The target is a calponin-homology (CH) domain-containing protein from Acari.

Target sequence: MPLNVAEAKAMLLRWAKAKTQEYDNVNIENFSSSWNDGLAFCALIHHHLPDAFDYATLDPANKKENFDLAFITAEQRLGVTPLLATEDMLLTDKPDWKCVFTYVQSLYHKLIAIEPK

Starting nanobody, numbered sequentially along the chain: EVQLVESGGGLVQPGGSLRLSCAASGFPFRIAFMYWVRQAPGKGLEWVSYIAPLFGQTKYPQSVRGRFTISRDNAKNTLYLQMNSLRPEDTAVYYCAKDAPSSSEDDDPDPFAVRGQGTLVTVSS

Here is the predicted structure of the unmutated complex.
């Protein structure tokens, strides 16, 4: 991971977009509004752990359920600390990019370790 | 209660160095973006550096890049700014600030962040 925030942010965004490109209802362009229905988190986890849950049954309107599924799965399967609270994510369509970036970076740290070479 | 206490300011000659410290309390420092901002005489606040939590990524404006280094010690809840090759235009009150809320995708920090009382740095012959 680059030591410069701008480079780290750009690399992480490119990685997240690449890992979710097969998910038609996910289009990651930022660390804010692109994550506001929870599906980007679910898709990112599901790409790496396709047996964790059935992505095809998920609905962008079910935001609470999507956030809960992603954060709980990431904690239980990957040991990722739940730095984001579902209730806070539901309060806004444009969450603080710093909070999302921090959480996605902690996901990256765990997910990159299980990626095929 | 959030408290940020800056120290280490003083009078230095051009080309000199100073190390600023900020003691933080009342919030989870380990997971916060931390900032140094400054206010030169007669000017508004200017961000000087920030450091991300967890993996410690940093960012600097062009005016200080290569001369200033931000760092943090999570065990001591302390933020640092090492300032080298100081210039008269670096004269300002320097403030420690915590995690500015922002929904913007630009890289610039929000200057309305919670900040301390500041420490004066004067760079003069």
């Amino acid at each position: 991971m680059p030591l410069n925030v701008a480079e780290a942010k750009a690399m992480l965004l490119r990685w997240a977009k690449a890992k979710t490109q097969e998910y038609d209802n996910v289009n990651i362009e930022n660390f804010s509004s692109s994550w506001n229905d929870g599906l980007a988190f679910c898709a990112l986890i599901h790409h790496h752990l396709p047996d964790a849950f059935d992505y095809a049954t998920l609905d962008p309107a079910n935001k609470k359920e999507n956030f809960d599924l992603a954060f709980i799965t990431a904690e239980q399967r990957l040991g990722v600390t739940p730095l984001l609270a579902t209730e806070d994510m539901l309060l806004t369509d444009k969450p603080d990019w710093k909070c999302v970036f921090t959480y996605v970076q902690s996901l990256y740290h765990k997910l990159i370790a299980i990626e095929p070479k | 209660e959030v408290q940020l206490v800056e120290s280490g300011g003083g009078l230095v000659q051009p080309g000199g160095s100073l190390r600023l410290s900020c003691a933080a309390s009342g919030f989870p420092f380990r997971i916060a973006f931390m900032y140094w901002v400054r206010q030169a005489p007669g000017k508004g606040l200017e961000w000087v550096s920030y450091i991300a939590p967890l993996f410690g990524q940093t960012k600097y404006p062009q005016s200080v890049r290569g001369r200033f280094t931000i760092s943090r010690d999570n065990a001591k809840n302390t933020l640092y700014l090492q300032m080298n090759s100081l210039r008269p235009e670096d004269t300002a009150v320097y403030y420690c600030a915590k995690d500015a809320p922002s929904s913007s995708e630009d890289d610039d920090p929000d200057p309305f962040a919670v900040r301390g009382q500041g420490t004066l740095v004067t760079v003069s012959s």

All structures and binding changes described here were computed, and none was observed experimentally.

P53H + S104F made the binder's predicted binding far worse. In the parent sequence, P53 in CDR2 grazed target T102, and S104 in CDR3 grazed target W97. The variant could not be placed reliably on the target. Either new ring may have lacked room, but their effects were not separated.

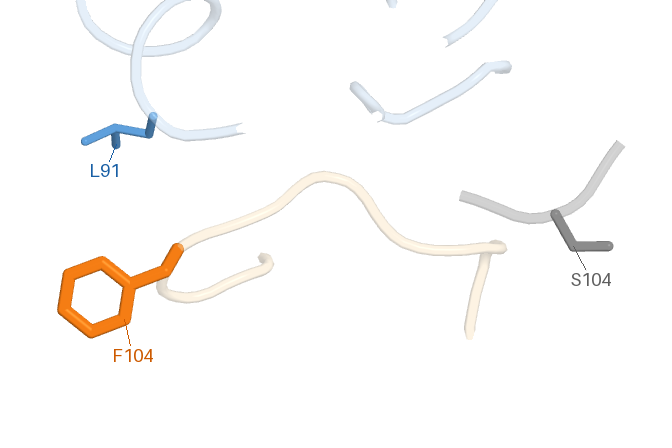
S104F near target L91, overlaid on the parent's pose, with the old side chain gray, the new one orange and the target residue blue. Only one of the repeated predictions is pictured each time, with dashes for its possible hydrogen bonds; some don't hold up in repeat predictions, and the text doesn't count them.

The P28T + A100V variant was predicted to bind more avidly, and it became the parent sequence. Position 28 in CDR1 had no lasting target contact as either residue. V100 in CDR3 kept the backbone hydrogen bond that alanine had made to target K98, so the contacts did not explain the gain.

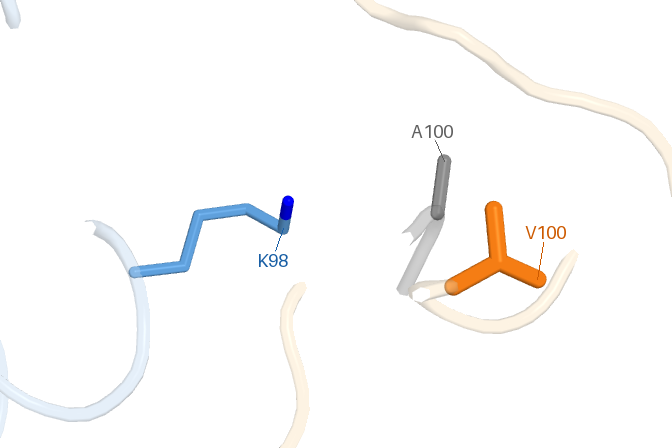
A100V beside target K98.

Under F55Y + P101R, computed affinity moved sharply downward. Binder F55 had rested against Q105 and H109 on a target helix, while P101 had brushed target D96. No dependable pose emerged. The added hydroxyl may have fitted that helix poorly, or replacing the rigid proline may have loosened CDR3.

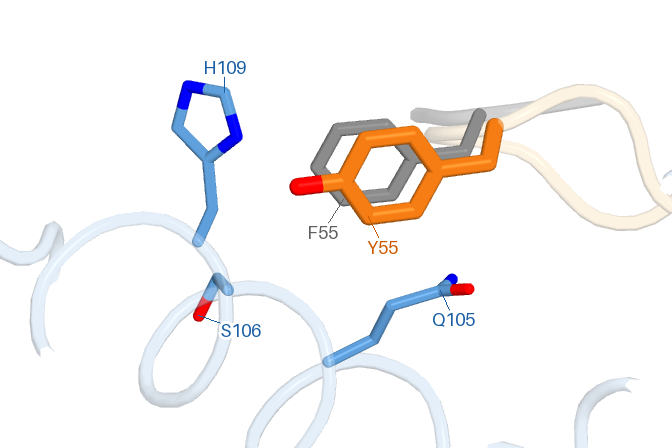
F55Y overlaid on the parent's pose, with target Q105, S106 and H109.

Applied to the same parent, Q57Y + D99S was predicted to be highly detrimental to binding. Binder Q57 had nestled against target L3, N4, V5 and A8 and hydrogen-bonded to Q105. Binder D99 had formed a salt bridge with target K98, despite the nearby negative charge of D96. The new contacts were uncertain, but tyrosine lacks glutamine's amide and serine cannot form a salt bridge, so either substitution could have been costly.

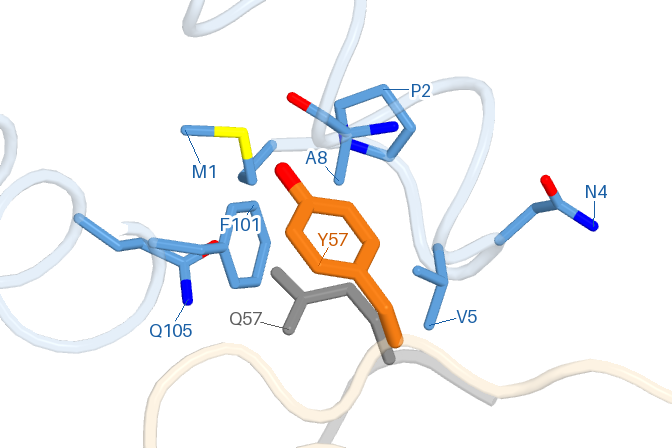
Q57Y overlaid on the parent's pose, among target residues including N4, V5, A8 and Q105.

After A52T + D106S, the binder showed a gain in predicted affinity, and both substitutions were carried forward. A52 in CDR2 had lightly touched target F101, and the larger threonine also reached V5. Binder position 106 exchanged a salt bridge with target K9 for a backbone hydrogen bond to W97, while binder F33 lost its packing against F101. The gain may have come from a closer CDR2 fit, a repositioned CDR3, or both.

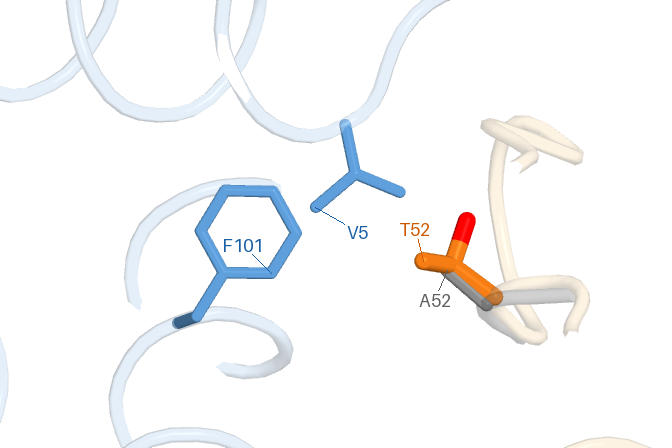
A52T with target V5 and F101.

With Q57A + S106D engineered in, the binder was modelled as a much looser partner, with no trustworthy pose. Alanine could not supply Q57's hydrogen bond to target Q105 and offered little to pack against L3, N4, V5 and A8. S106D put the backbone bond to target W97 at risk, although aspartate had been compatible with a defined pose in earlier parents. Neither substitution was tested alone.

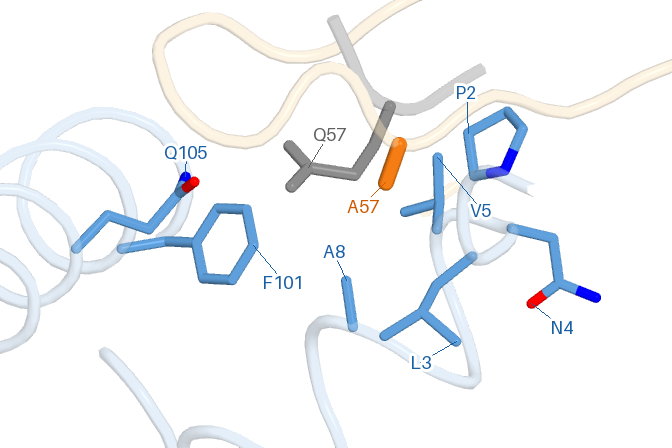
Q57A among target residues including L3, N4, V5, A8 and Q105.

S104W + E105S made the binder bind far worse in the prediction. S104 had only skimmed target W97, whereas E105 had hydrogen-bonded to N30 and lain against N30 and S32 in a target loop. The variant's placement was unresolved. Crowding by tryptophan and loss of glutamate's reach were both plausible causes.

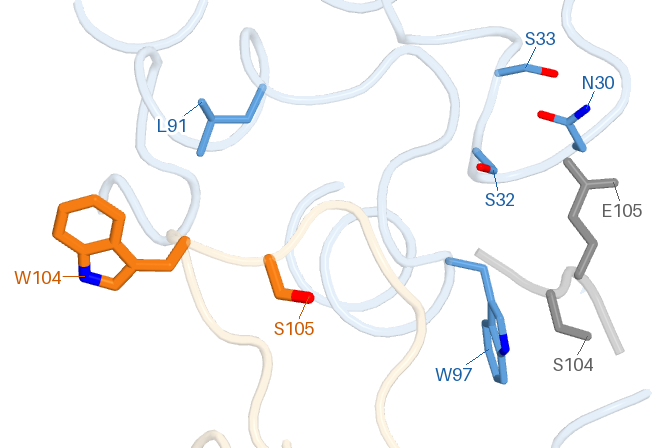
S104W + E105S overlaid on the parent's pose, with target N30, S32, S33, L91 and W97.

The S102N variant was expected to bind much less avidly than the parent sequence. S102 in CDR3 had made a backbone hydrogen bond to target D96, and this substitution alone left the complex without a reliable pose. Asparagine has the same backbone groups, which suggested that the small serine side chain was what allowed the loop to sit so close.

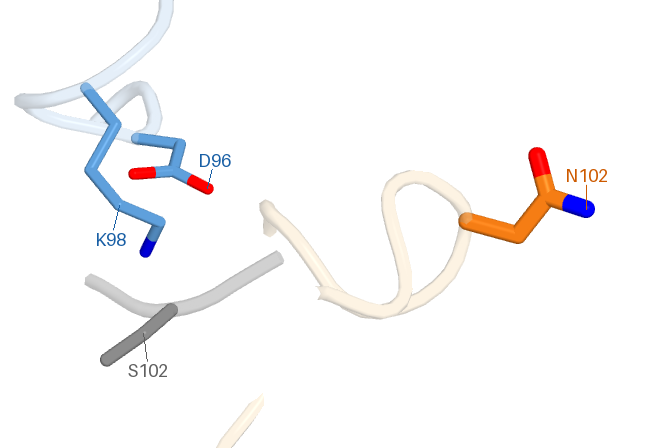
S102N overlaid on the parent's pose, with target D96 and K98.

Under P111D, predicted affinity moved strongly upward, and the variant became the parent sequence. Neither proline nor aspartate at this CDR3 position made a persistent target contact, so the contacts offered no explanation. An indirect effect through loop shape or charge was possible.

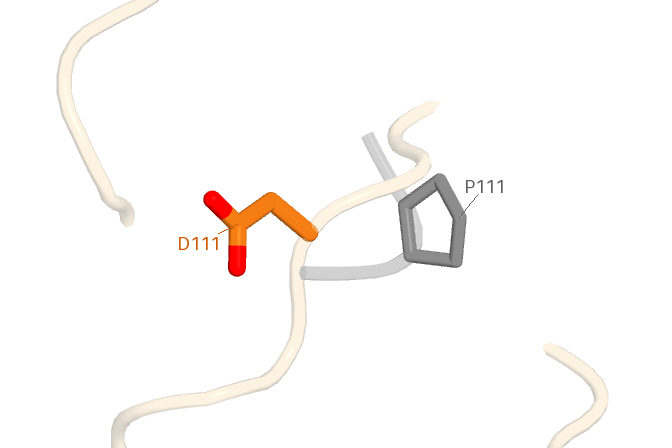
P111D, with no target residue near enough to be drawn.

S106I was predicted to be detrimental to binding, and serine was retained. Both residues made the backbone hydrogen bond to target W97, so that contact did not account for the difference. A branched, hydrophobic side chain may have suited this loop position less well than a small polar one.

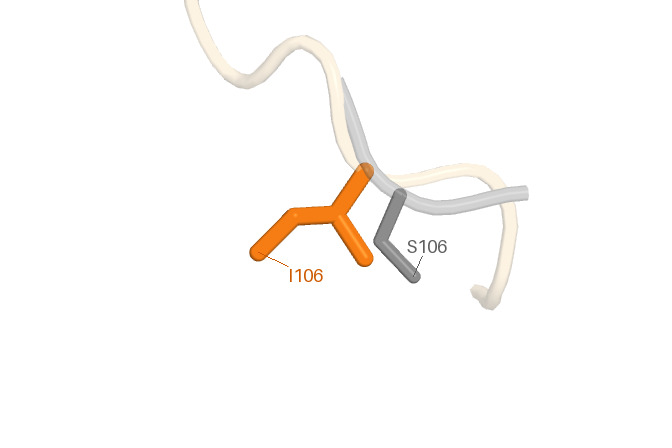
S106I, with no target residue close enough to appear.

After V100Y + S103Y, the binder showed a large loss in computed affinity. V100 had by then only light contact with target D96 and K98, and tyrosine kept just the latter. Y103 brushed target T92 as well as K94, which serine had already reached. The two rings thus added bulk without substantial packing, perhaps at a cost to the shape of CDR3.

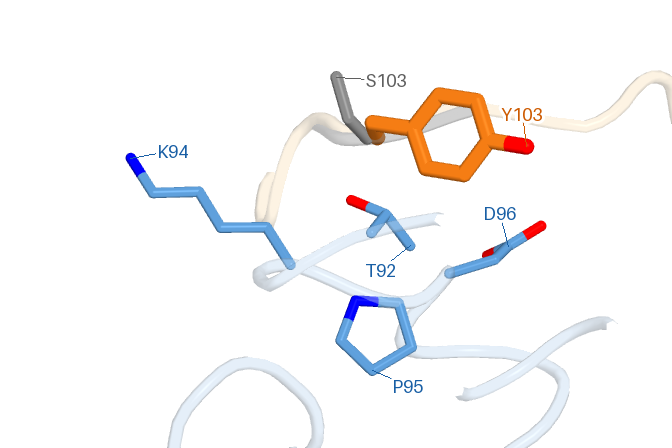
S103Y with target T92, K94, P95 and D96.

Engineering in P53L + P101A gave the target a far looser predicted partner. The binder's prolines had made only glancing contacts, P53 with target T102 and P101 with target D96, yet the variant had no well-defined pose. Because proline restricts the backbone, either may have mattered more for holding its loop than for touching the target.

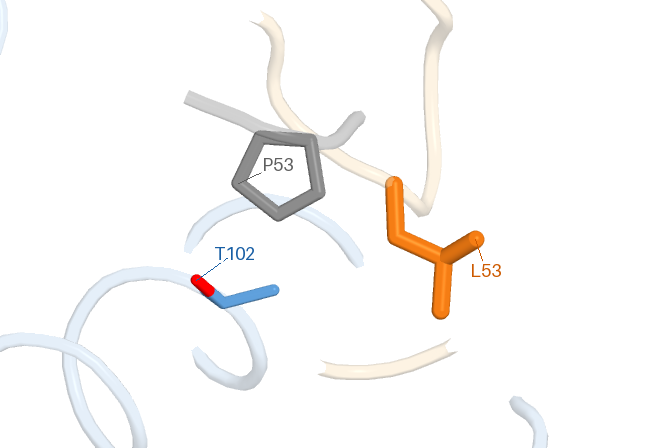
P53L beside target T102.

P101L on its own made modelled binding far worse. Leucine lost proline's light contact with target D96, and the changes spread. Binder D99 no longer sat near target D96 or packed against K98, and binder Q57 lost a hydrogen bond to the backbone of target P2. New packing of binder P53 against target T102 did not compensate. A loop-shaping role for P101 would fit this result and the paired variants carrying arginine or alanine there.

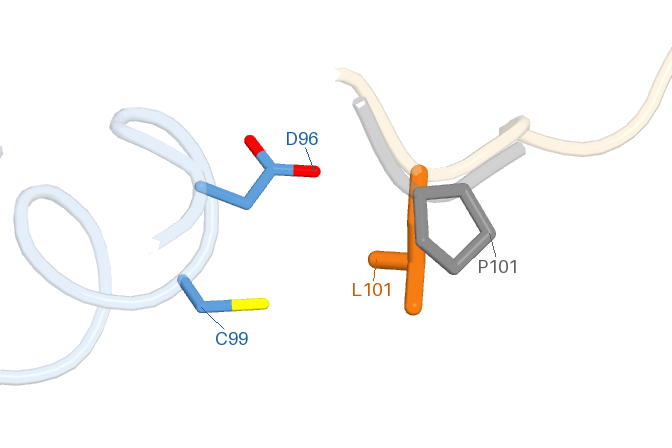
P101L with target D96 and C99.

The F33A + S106L variant was predicted to bind far less avidly than the parent sequence, and its position on the target was uncertain. F33 in CDR1 had lain against target W97 and K98, a surface that alanine was probably too small to cover. Leucine also replaced the small serine whose backbone bonded to target W97, so the loss could not be assigned to one substitution.

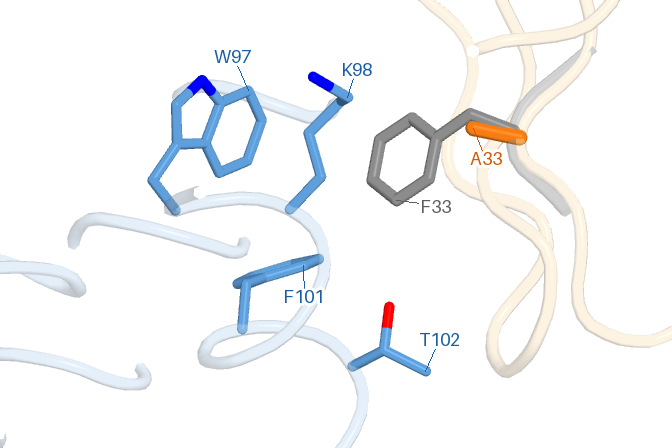
F33A overlaid on the parent's pose, with target W97, K98, F101 and T102.

Applied to the parent sequence, F55Q + D99Y was predicted to be severely detrimental to binding. It removed both the ring that lay against target Q105 and H109 and the charge that paired with target K98. No reliable pose showed what replaced those contacts. Any relief of repulsion from target D96 was apparently too small to offset the changes.

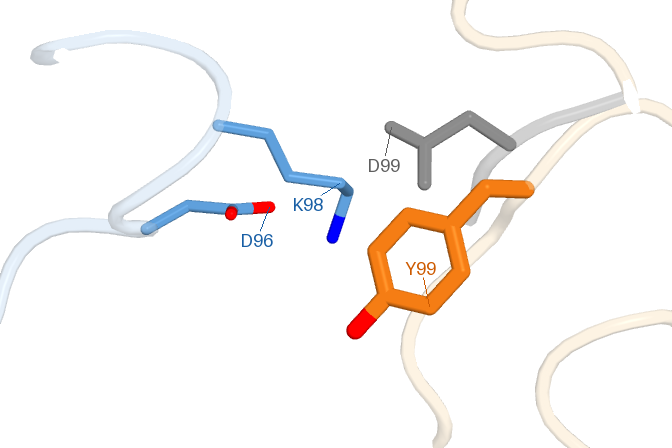
D99Y overlaid on the parent's pose, with target D96 and K98.

The best design overall carried P28T + A52T + A100V + D106S + P111D. It was predicted to bind far better than the starting nanobody, and its interface was modelled with confidence.

Final sequence: EVQLVESGGGLVQPGGSLRLSCAASGFTFRIAFMYWVRQAPGKGLEWVSYITPLFGQTKYPQSVRGRFTISRDNAKNTLYLQMNSLRPEDTAVYYCAKDVPSSSESDDPDDFAVRGQGTLVTVSS

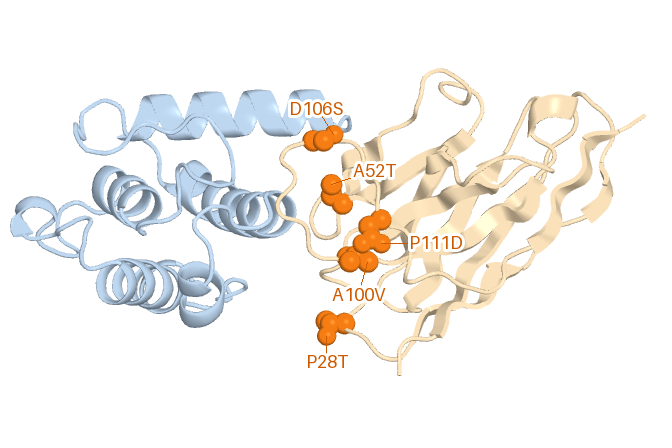
The final complex, with the target pale blue, the binder pale orange and the side chains that differ from the start as orange spheres.

The predictions favored a binder whose CDR2 covered both the target's N-terminal segment and the helix bearing Q105. Binder Q57 supplied an amide and packing between the two, T58 made backbone hydrogen bonds with target L3 and V5, and binder Y50 and K59 lay against V5. Hydrophobic side chains covered the helix: binder F33 on target W97 and K98, L54 on target T102, and F55 on target Q105 and H109. In CDR3, the preferred design kept acidic D99 and D107 opposite target K98 and K9, proline at 101, and small serines at 102 and 106, whose backbones bonded to target D96 and W97.

Aspartate at binder position 111 was the only substitution shown to improve predicted binding by itself, while T28 with V100 and T52 with S106 were favored as pairs. The predictions argued against larger side chains at binder positions 102 and 106 and against replacing P101. On the less direct evidence of paired substitutions, they also argued against adding aromatic rings at 100, 103 or 104 and against giving up F33, P53, F55, Q57, D99 or E105.